# Minibinder variants against a Rhizobium/Agrobacterium ester cyclase

The starting design is a helical minibinder of 86 residues that sits with its second helix against an ester cyclase from the Rhizobium/Agrobacterium group. All structures and effects on binding described here are computed rather than measured.

Target sequence: MSDHKKAIVRKLIEEVQVGGNYAVFDALMHPDFIDHTPTPGFAPDRDSVRAFYRAFHASFSEPVCEIDFQTAEGDLVTTRKVYSVTHTGAFNGIPPTGRRITFDVIDVLKIEGEFITAHWGILNLMKIVAQIS

Starting design: SKKIFSKAQIDDALDDLAKAIKDGFAAGKPFPEIARDVFNVMLKKVQKYGPDFSNASDQLVARGREKFKDDPKLLETFLDIMGALQ

Predicted structure:
């Protein structure tokens, strides 16, 4: 059901990306997960995405995510969302600024059964850099 | 305010971006490490030219397509990484 797949995506956002619960990451992300659009410096596999989440949480605190909309087609859930975070740790050598920043994400997650198996996304890293520079 | 950067500023960035990619090839670095090195070059250019340089990607891509047109591996890698940064 499309509602089930959307709920899995919301659980990743709320429990892991916002809540920092990596046990939930480990439960939702399939061992063979692949990120088709990995962040520079990270490989496409599950463990590398987990490392990216940890690095992001080390650099930015008090995350909030507002989901604008979700759509589903087959196994694919598309989410448009806006994150707000505070720059409280070093980010790729940029010392913490204390600034509250926002950035938009549109991504697609593939859901097979209870697992997330693939990701495609758009995140403008240079817009993040502009806000902390 | 939006800035248009000079050809010299864009070429300075492109030279360092190309060097990071070519050095990565020569060292046998996997793509994610090359992408990180390119991102770090961009961070240095934002520090050098100010935060508006973070919006220079269109200028960098347009000029890079011309500057790197005779080196297909460099051009492809550059475009892939620039796409990942935006």
């Amino acid at each position: 059901m499309s509602d089930h797949k959307k709920a899995i995506v919301r659980k990743l956002i709320e429990e892991v990306q916002v809540g920092g619960n990596y046990a939930v990451f480990d439960a939702l992300m399939h061992p063979d997960f692949i990120d088709h659009t990995p962040t520079p410096g990270f490989a496409p596999d599950r463990d590398s995405v987990r490392a990216f989440y940890r690095a992001f949480h080390a650099s930015f605190s008090e995350p909030v995510c507002e989901i604008d909309f979700q759509t589903a087609e087959g196994d694919l859930v598309t989410t448009r969302k806006v994150y707000s975070v505070t720059h409280t740790g070093a980010f790729n050598g940029i010392p913490p600024t204390g600034r509250r920043i926002t950035f938009d994400v549109i991504d697609v997650l593939k859901i097979e059964g209870e697992f997330i198996t693939a990701h495609w996304g758009i995140l403008n890293l240079m817009k993040i850099v502009a806000q902390i520079s | 305010s939006k800035k248009i950067f000079s050809k010299a500023q864009i070429d300075d960035a492109l030279d360092d971006l190309a060097k990071a990619i070519k050095d990565g090839f020569a060292a046998g670095k996997p793509f994610p490490e090359i992408a990180r090195d390119v991102f770090n070059v961009m961070l240095k250019k934002v520090q050098k030219y100010g935060p508006d340089f973070s919006n220079a990607s269109d200028q960098l891509v347009a000029r890079g397509r011309e500057k790197f047109k005779d080196d297909p591996k460099l051009l492809e890698t550059f475009l892939d990484i620039m796409g990942a940064l935006q």

At one end of binder helix 2, P32, A35 and R36 meet the target loop formed by P40, G41 and F42. Further along, binder F39, M42, L43 and V46 cover a mostly nonpolar surface made of target loop residues F91 and N92 and helix residues L125, M126 and V129. Binder S54, in helix 3, rests against target M126 and A130, while binder L85, in helix 4, forms backbone hydrogen bonds with target L125 and M126. Each mutant is compared with the baseline, the best design up to that point.

Mutant 1. F39Q is disfavored by the calculation. In the starting design, binder F39 lies among target F91, N92, L125, M126 and V129, whereas the glutamine mutant cannot be placed reliably on the target. A flexible, polar amide is probably a poor substitute for an aromatic ring in such hydrophobic surroundings.

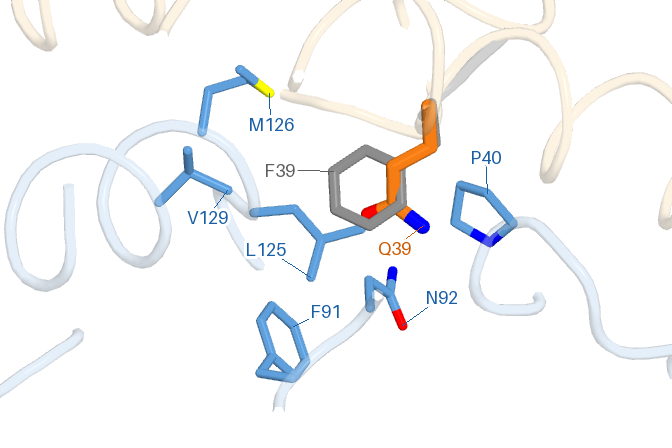
F39Q laid onto the earlier design's pose, with the old side chain in gray, the new one in orange and target residues, including F91, N92, L125, M126 and V129, in blue. These views use one predicted model apiece and draw its polar contacts as dashes; the text goes by what most predictions agree on, which may be fewer bonds.

Mutant 2. With A35L, computed binding goes down. The methyl group of binder A35 rests on target P40, and the leucine version has no well-defined binding position. The helix may approach the proline too closely to accommodate a larger side chain comfortably.

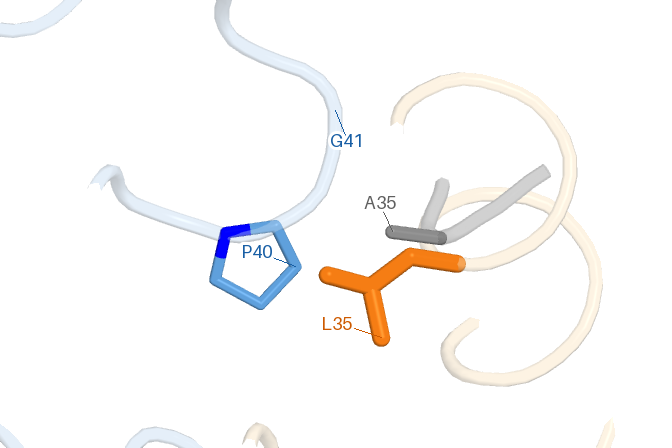
A35L beside target P40 and G41.

Mutant 3. A35G is predicted to bind more weakly. Glycine removes the methyl group that meets target P40, and the arrangement of the complex becomes uncertain. The cost could come from losing that small nonpolar contact, from loosening helix 2, or from both.

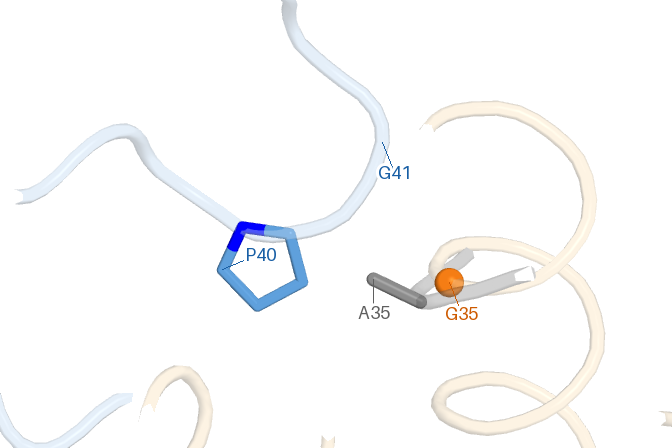
A35G with target P40 and G41.

Mutant 4. The modelled interface deteriorates with R36S. Binder R36 lies against target G41, a loop residue that offers only backbone. With serine there is no dependable model of the complex, so the contacts do not show what causes the decline.

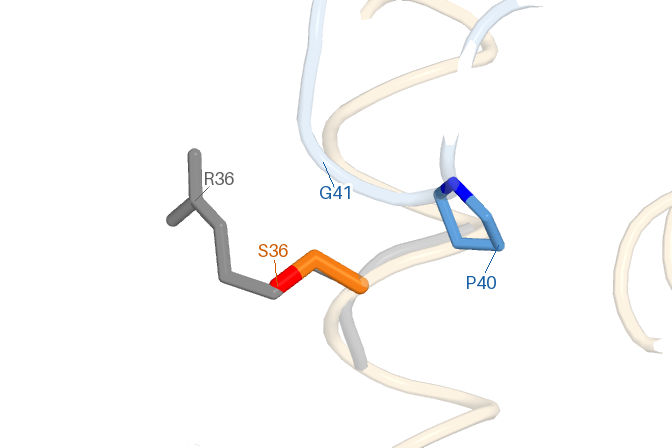
R36S superimposed on the earlier design's pose, near target P40 and G41.

Mutant 5. P32I lowers computed binding. Binder P32, early in helix 2, touches target G41 and F42 and shares a backbone hydrogen bond with G41. The isoleucine mutant has no clear placement. Proline's compact, rigid ring plausibly sets the local geometry that lets the two backbones meet.

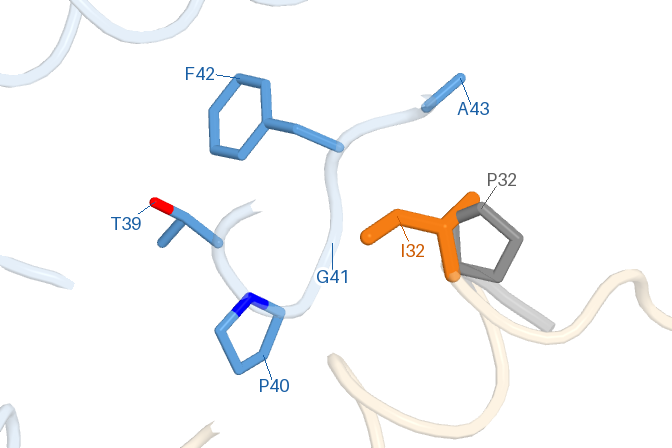
P32I overlaid on the earlier design's pose, alongside target residues T39 to A43.

Mutant 6. The calculation disfavors S54F. Binder S54 sits against M126 and A130 on the target helix, and with phenylalanine the binder's position is no longer trustworthy. The likely difficulty is size, since an aromatic ring needs much more room between the helices than serine does.

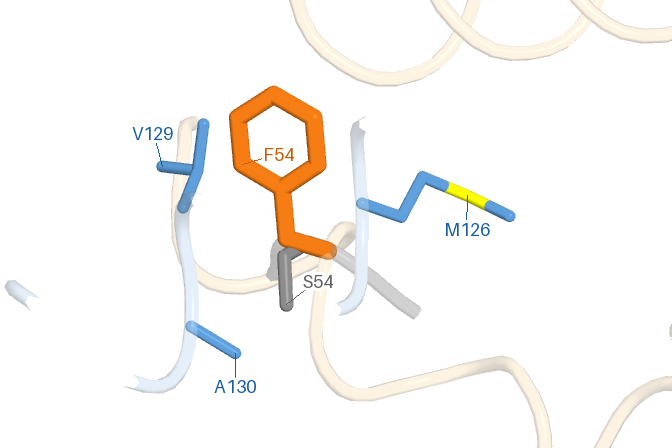
S54F facing target M126, V129 and A130.

Mutant 7. R36L weakens predicted binding. Arginine's contact with target G41 gives way to a complex too uncertain to interpret. Leucine generally suits a helix, but it cannot hydrogen bond through its side chain, and G41 offers it little nonpolar surface. The starting design is still the baseline.

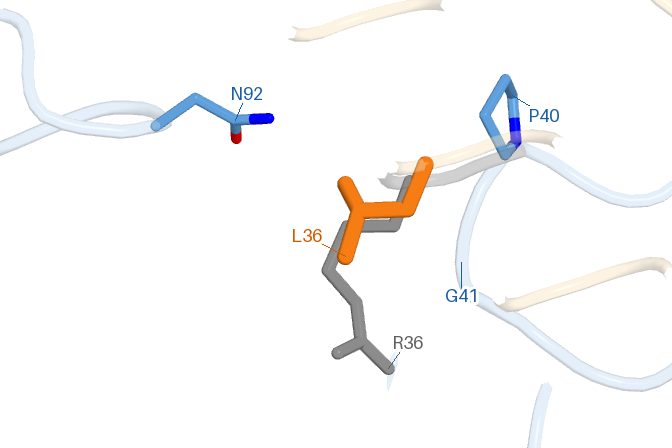
R36L with target P40, G41 and N92.

Mutant 8. With S54A, computed binding goes up. Binder A54 touches target M126 and A130 just as serine did, although elsewhere binder F39 loses contact with target F91. Alanine stays small, favors a helix and avoids placing a hydroxyl against nonpolar neighbors. Together with S54F, this suggests a site that suits a hydrophobic group only if it is compact. S54A is carried forward in the new baseline.

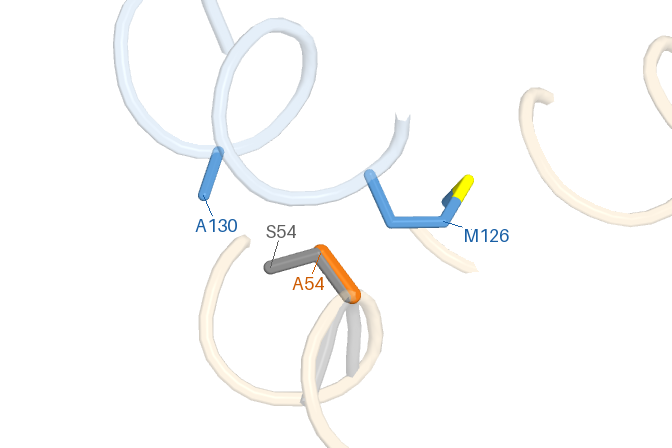
S54A facing target M126 and A130.

Mutant 9. P51Y is strongly disfavored by the calculation. Binder P51, in helix 3, only grazes target A130 and S133, yet the tyrosine mutant cannot be positioned with confidence. Such light contacts hardly explain so large an effect. Proline may help shape this part of the helix, or tyrosine may be too bulky for the edge of the site.

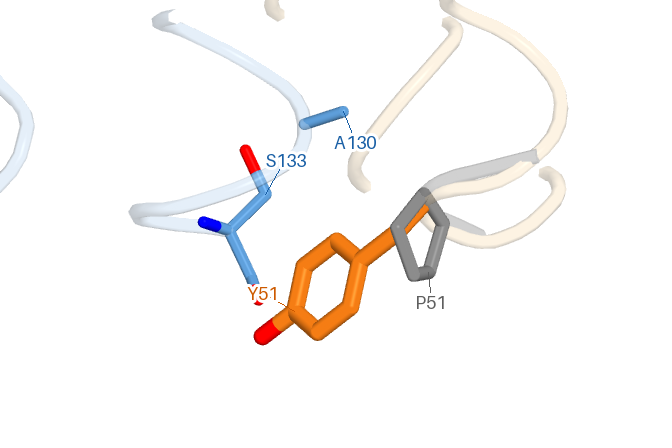
P51Y laid onto the earlier design's pose, near target A130 and S133.

Mutant 10. Computed binding falls sharply with F39S. In the baseline, binder F39 bridges target N92 and the helix residues L125, M126 and V129; with serine, no reliable complex emerges. Both glutamine and serine fare poorly here, which points to a need for a large nonpolar side chain at the center of the interface.

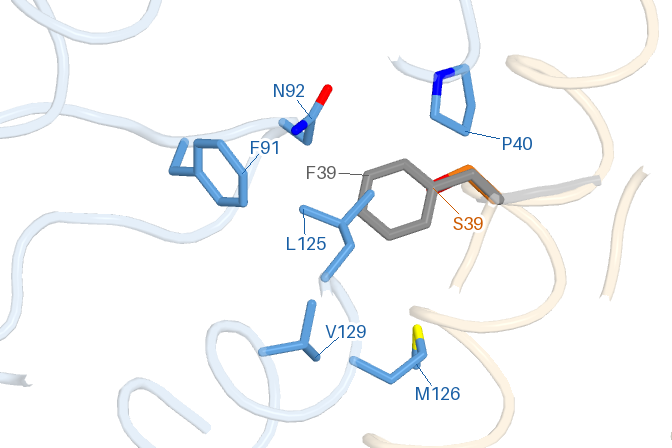
F39S overlaid on the earlier design's pose, among target P40, F91, N92, L125, M126 and V129.

Mutant 11. L43R is predicted to bind more weakly than the baseline. Binder L43, a helical turn beyond F39, contacts target N92 and V129, while the arginine mutant's placement is unresolved. A long, charged side chain is probably hard to accommodate next to the valine, where it would have to shed some of its water.

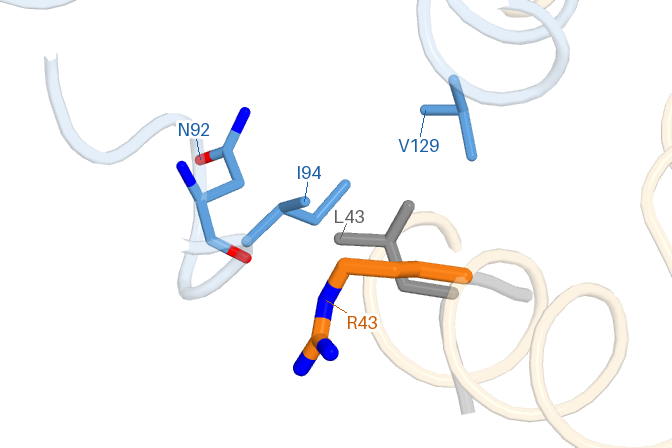
L43R with target N92, I94 and V129.

Mutant 12. The modelled interface improves with R36G. In the baseline, binder R36 lies against target G41 and hydrogen bonds to its backbone, whereas glycine merely brushes P40 and G41. Binder P32 also loses its packing against G41. In exchange, binder F39 regains target F91, and binder N40 forms a hydrogen bond to target N92. Removing the side chain altogether may let helix 2 settle toward the F91 loop in a way that serine and leucine do not, although those edits were tested without S54A. The baseline becomes R36G/S54A.

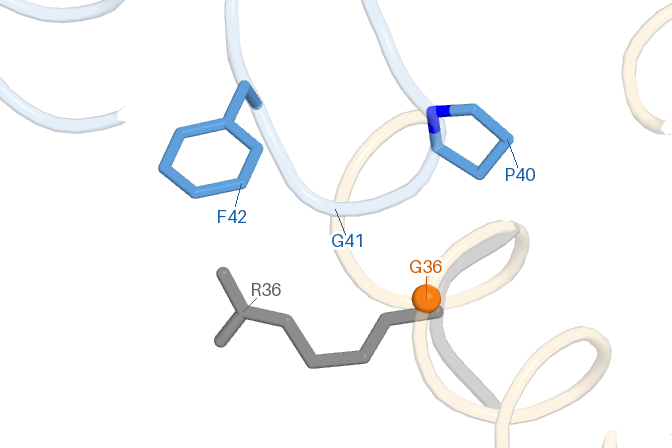
R36G beside target P40, G41 and F42.

Mutant 13. L43Q brings a large drop in computed binding. Binder L43 now touches target I94 as well as N92 and V129, and the glutamine version has no convincing bound position. As with arginine, a polar end group seems mismatched to the aliphatic surface of I94 and V129, despite the nearby asparagine.

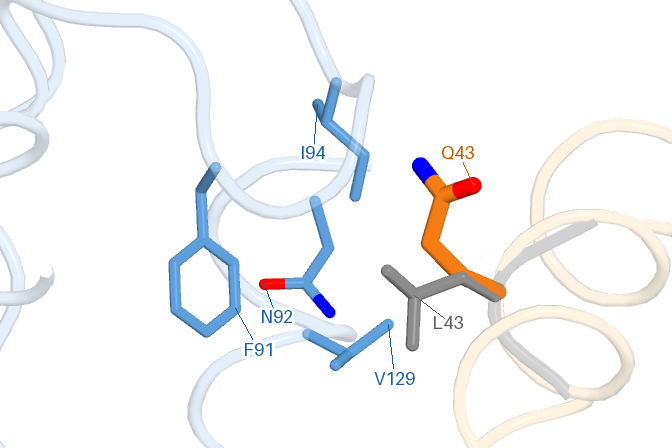
L43Q superimposed on the earlier design's pose, with target F91, N92, I94 and V129.

Mutant 14. With Q47H, the modelled interface deteriorates markedly. Binder Q47, late in helix 2, makes glancing contact with target I94, and histidine has no consistent partner on the target. Binder F39 loses target F91, the hydrogen bond from binder N40 to target N92 disappears, and binder P51 shifts from target A130 to S133. This peripheral edit appears to alter how the binder sits, giving up the contacts gained with R36G.

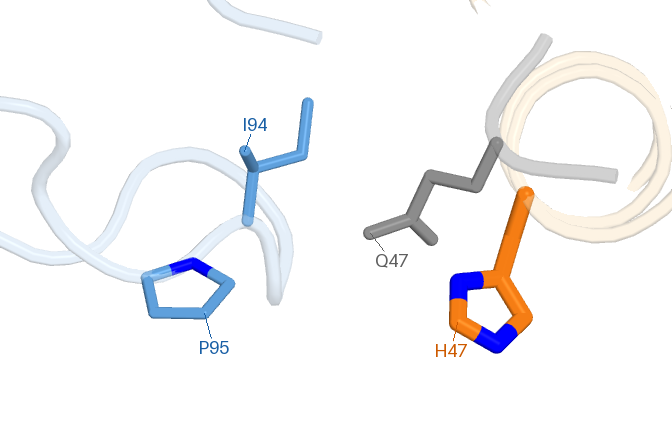
Q47H near target I94 and P95.

Mutant 15. A35L, this time on the R36G/S54A baseline, is predicted to bind far more weakly. Leucine keeps alanine's contact with target P40, and binder F39 now reaches P40 too. However, binder P32 loses target F42 and A43, and F39 loses target N92. The extra bulk probably levers helix 2 away from its other partners, in keeping with the earlier result for this edit.

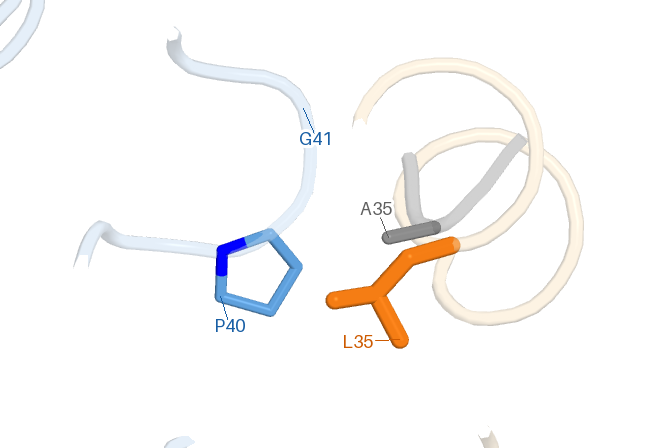
A35L shown with target P40 and G41.

Mutant 16. L43V is strongly favored by the calculation. Binder V43 keeps leucine's contacts with target I94 and V129 but no longer touches N92. The shorter, branched side chain may fit the nonpolar pair without crowding the asparagine, which hydrogen bonds to binder N40. No new contact appears, so the size of the gain is not fully explained. The edit is kept.

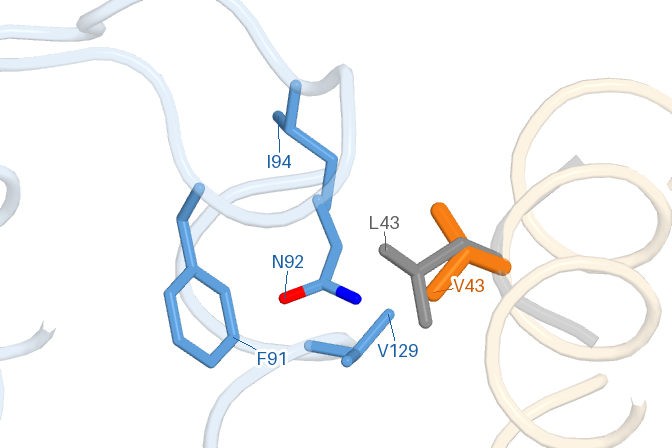
L43V with target F91, N92, I94 and V129.

The best design overall is R36G/L43V/S54A. Its interface is modelled with confidence, and it is predicted to bind much more tightly than the starting design.

Final design: SKKIFSKAQIDDALDDLAKAIKDGFAAGKPFPEIAGDVFNVMVKKVQKYGPDFANASDQLVARGREKFKDDPKLLETFLDIMGALQ

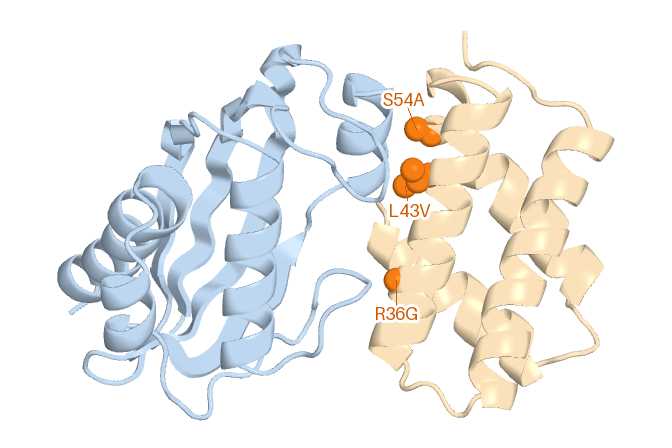
The whole final complex, with the target in pale blue, the binder in pale orange and the side chains that differ from the start as orange spheres.

The predictions favor a binder that covers this target's hydrophobic patch with nonpolar side chains of closely matched size. At the center, aromatic binder F39 spans target F91, N92, L125, M126 and V129. Binder position 43 does best with a compact valine against target I94 and V129, and position 54 with alanine against target M126 and A130. Binder M42, V46 and L85 add nonpolar contacts, with hydrogen bonds running from the L85 backbone to target L125 and M126 and from binder N40 to target N92, though none of these binder positions was varied.

Along the target loop from P40 to A43, the calculation prefers small binder residues: proline at 32, alanine at 35 and, at least alongside A54, glycine at 36. It also favors keeping binder Q47 and P51 at the rim. The changes to avoid, according to the predictions, are polar or charged side chains at 39 and 43, added bulk at 32, 35, 51 and 54, glycine at 35, serine or leucine at 36, and histidine at 47.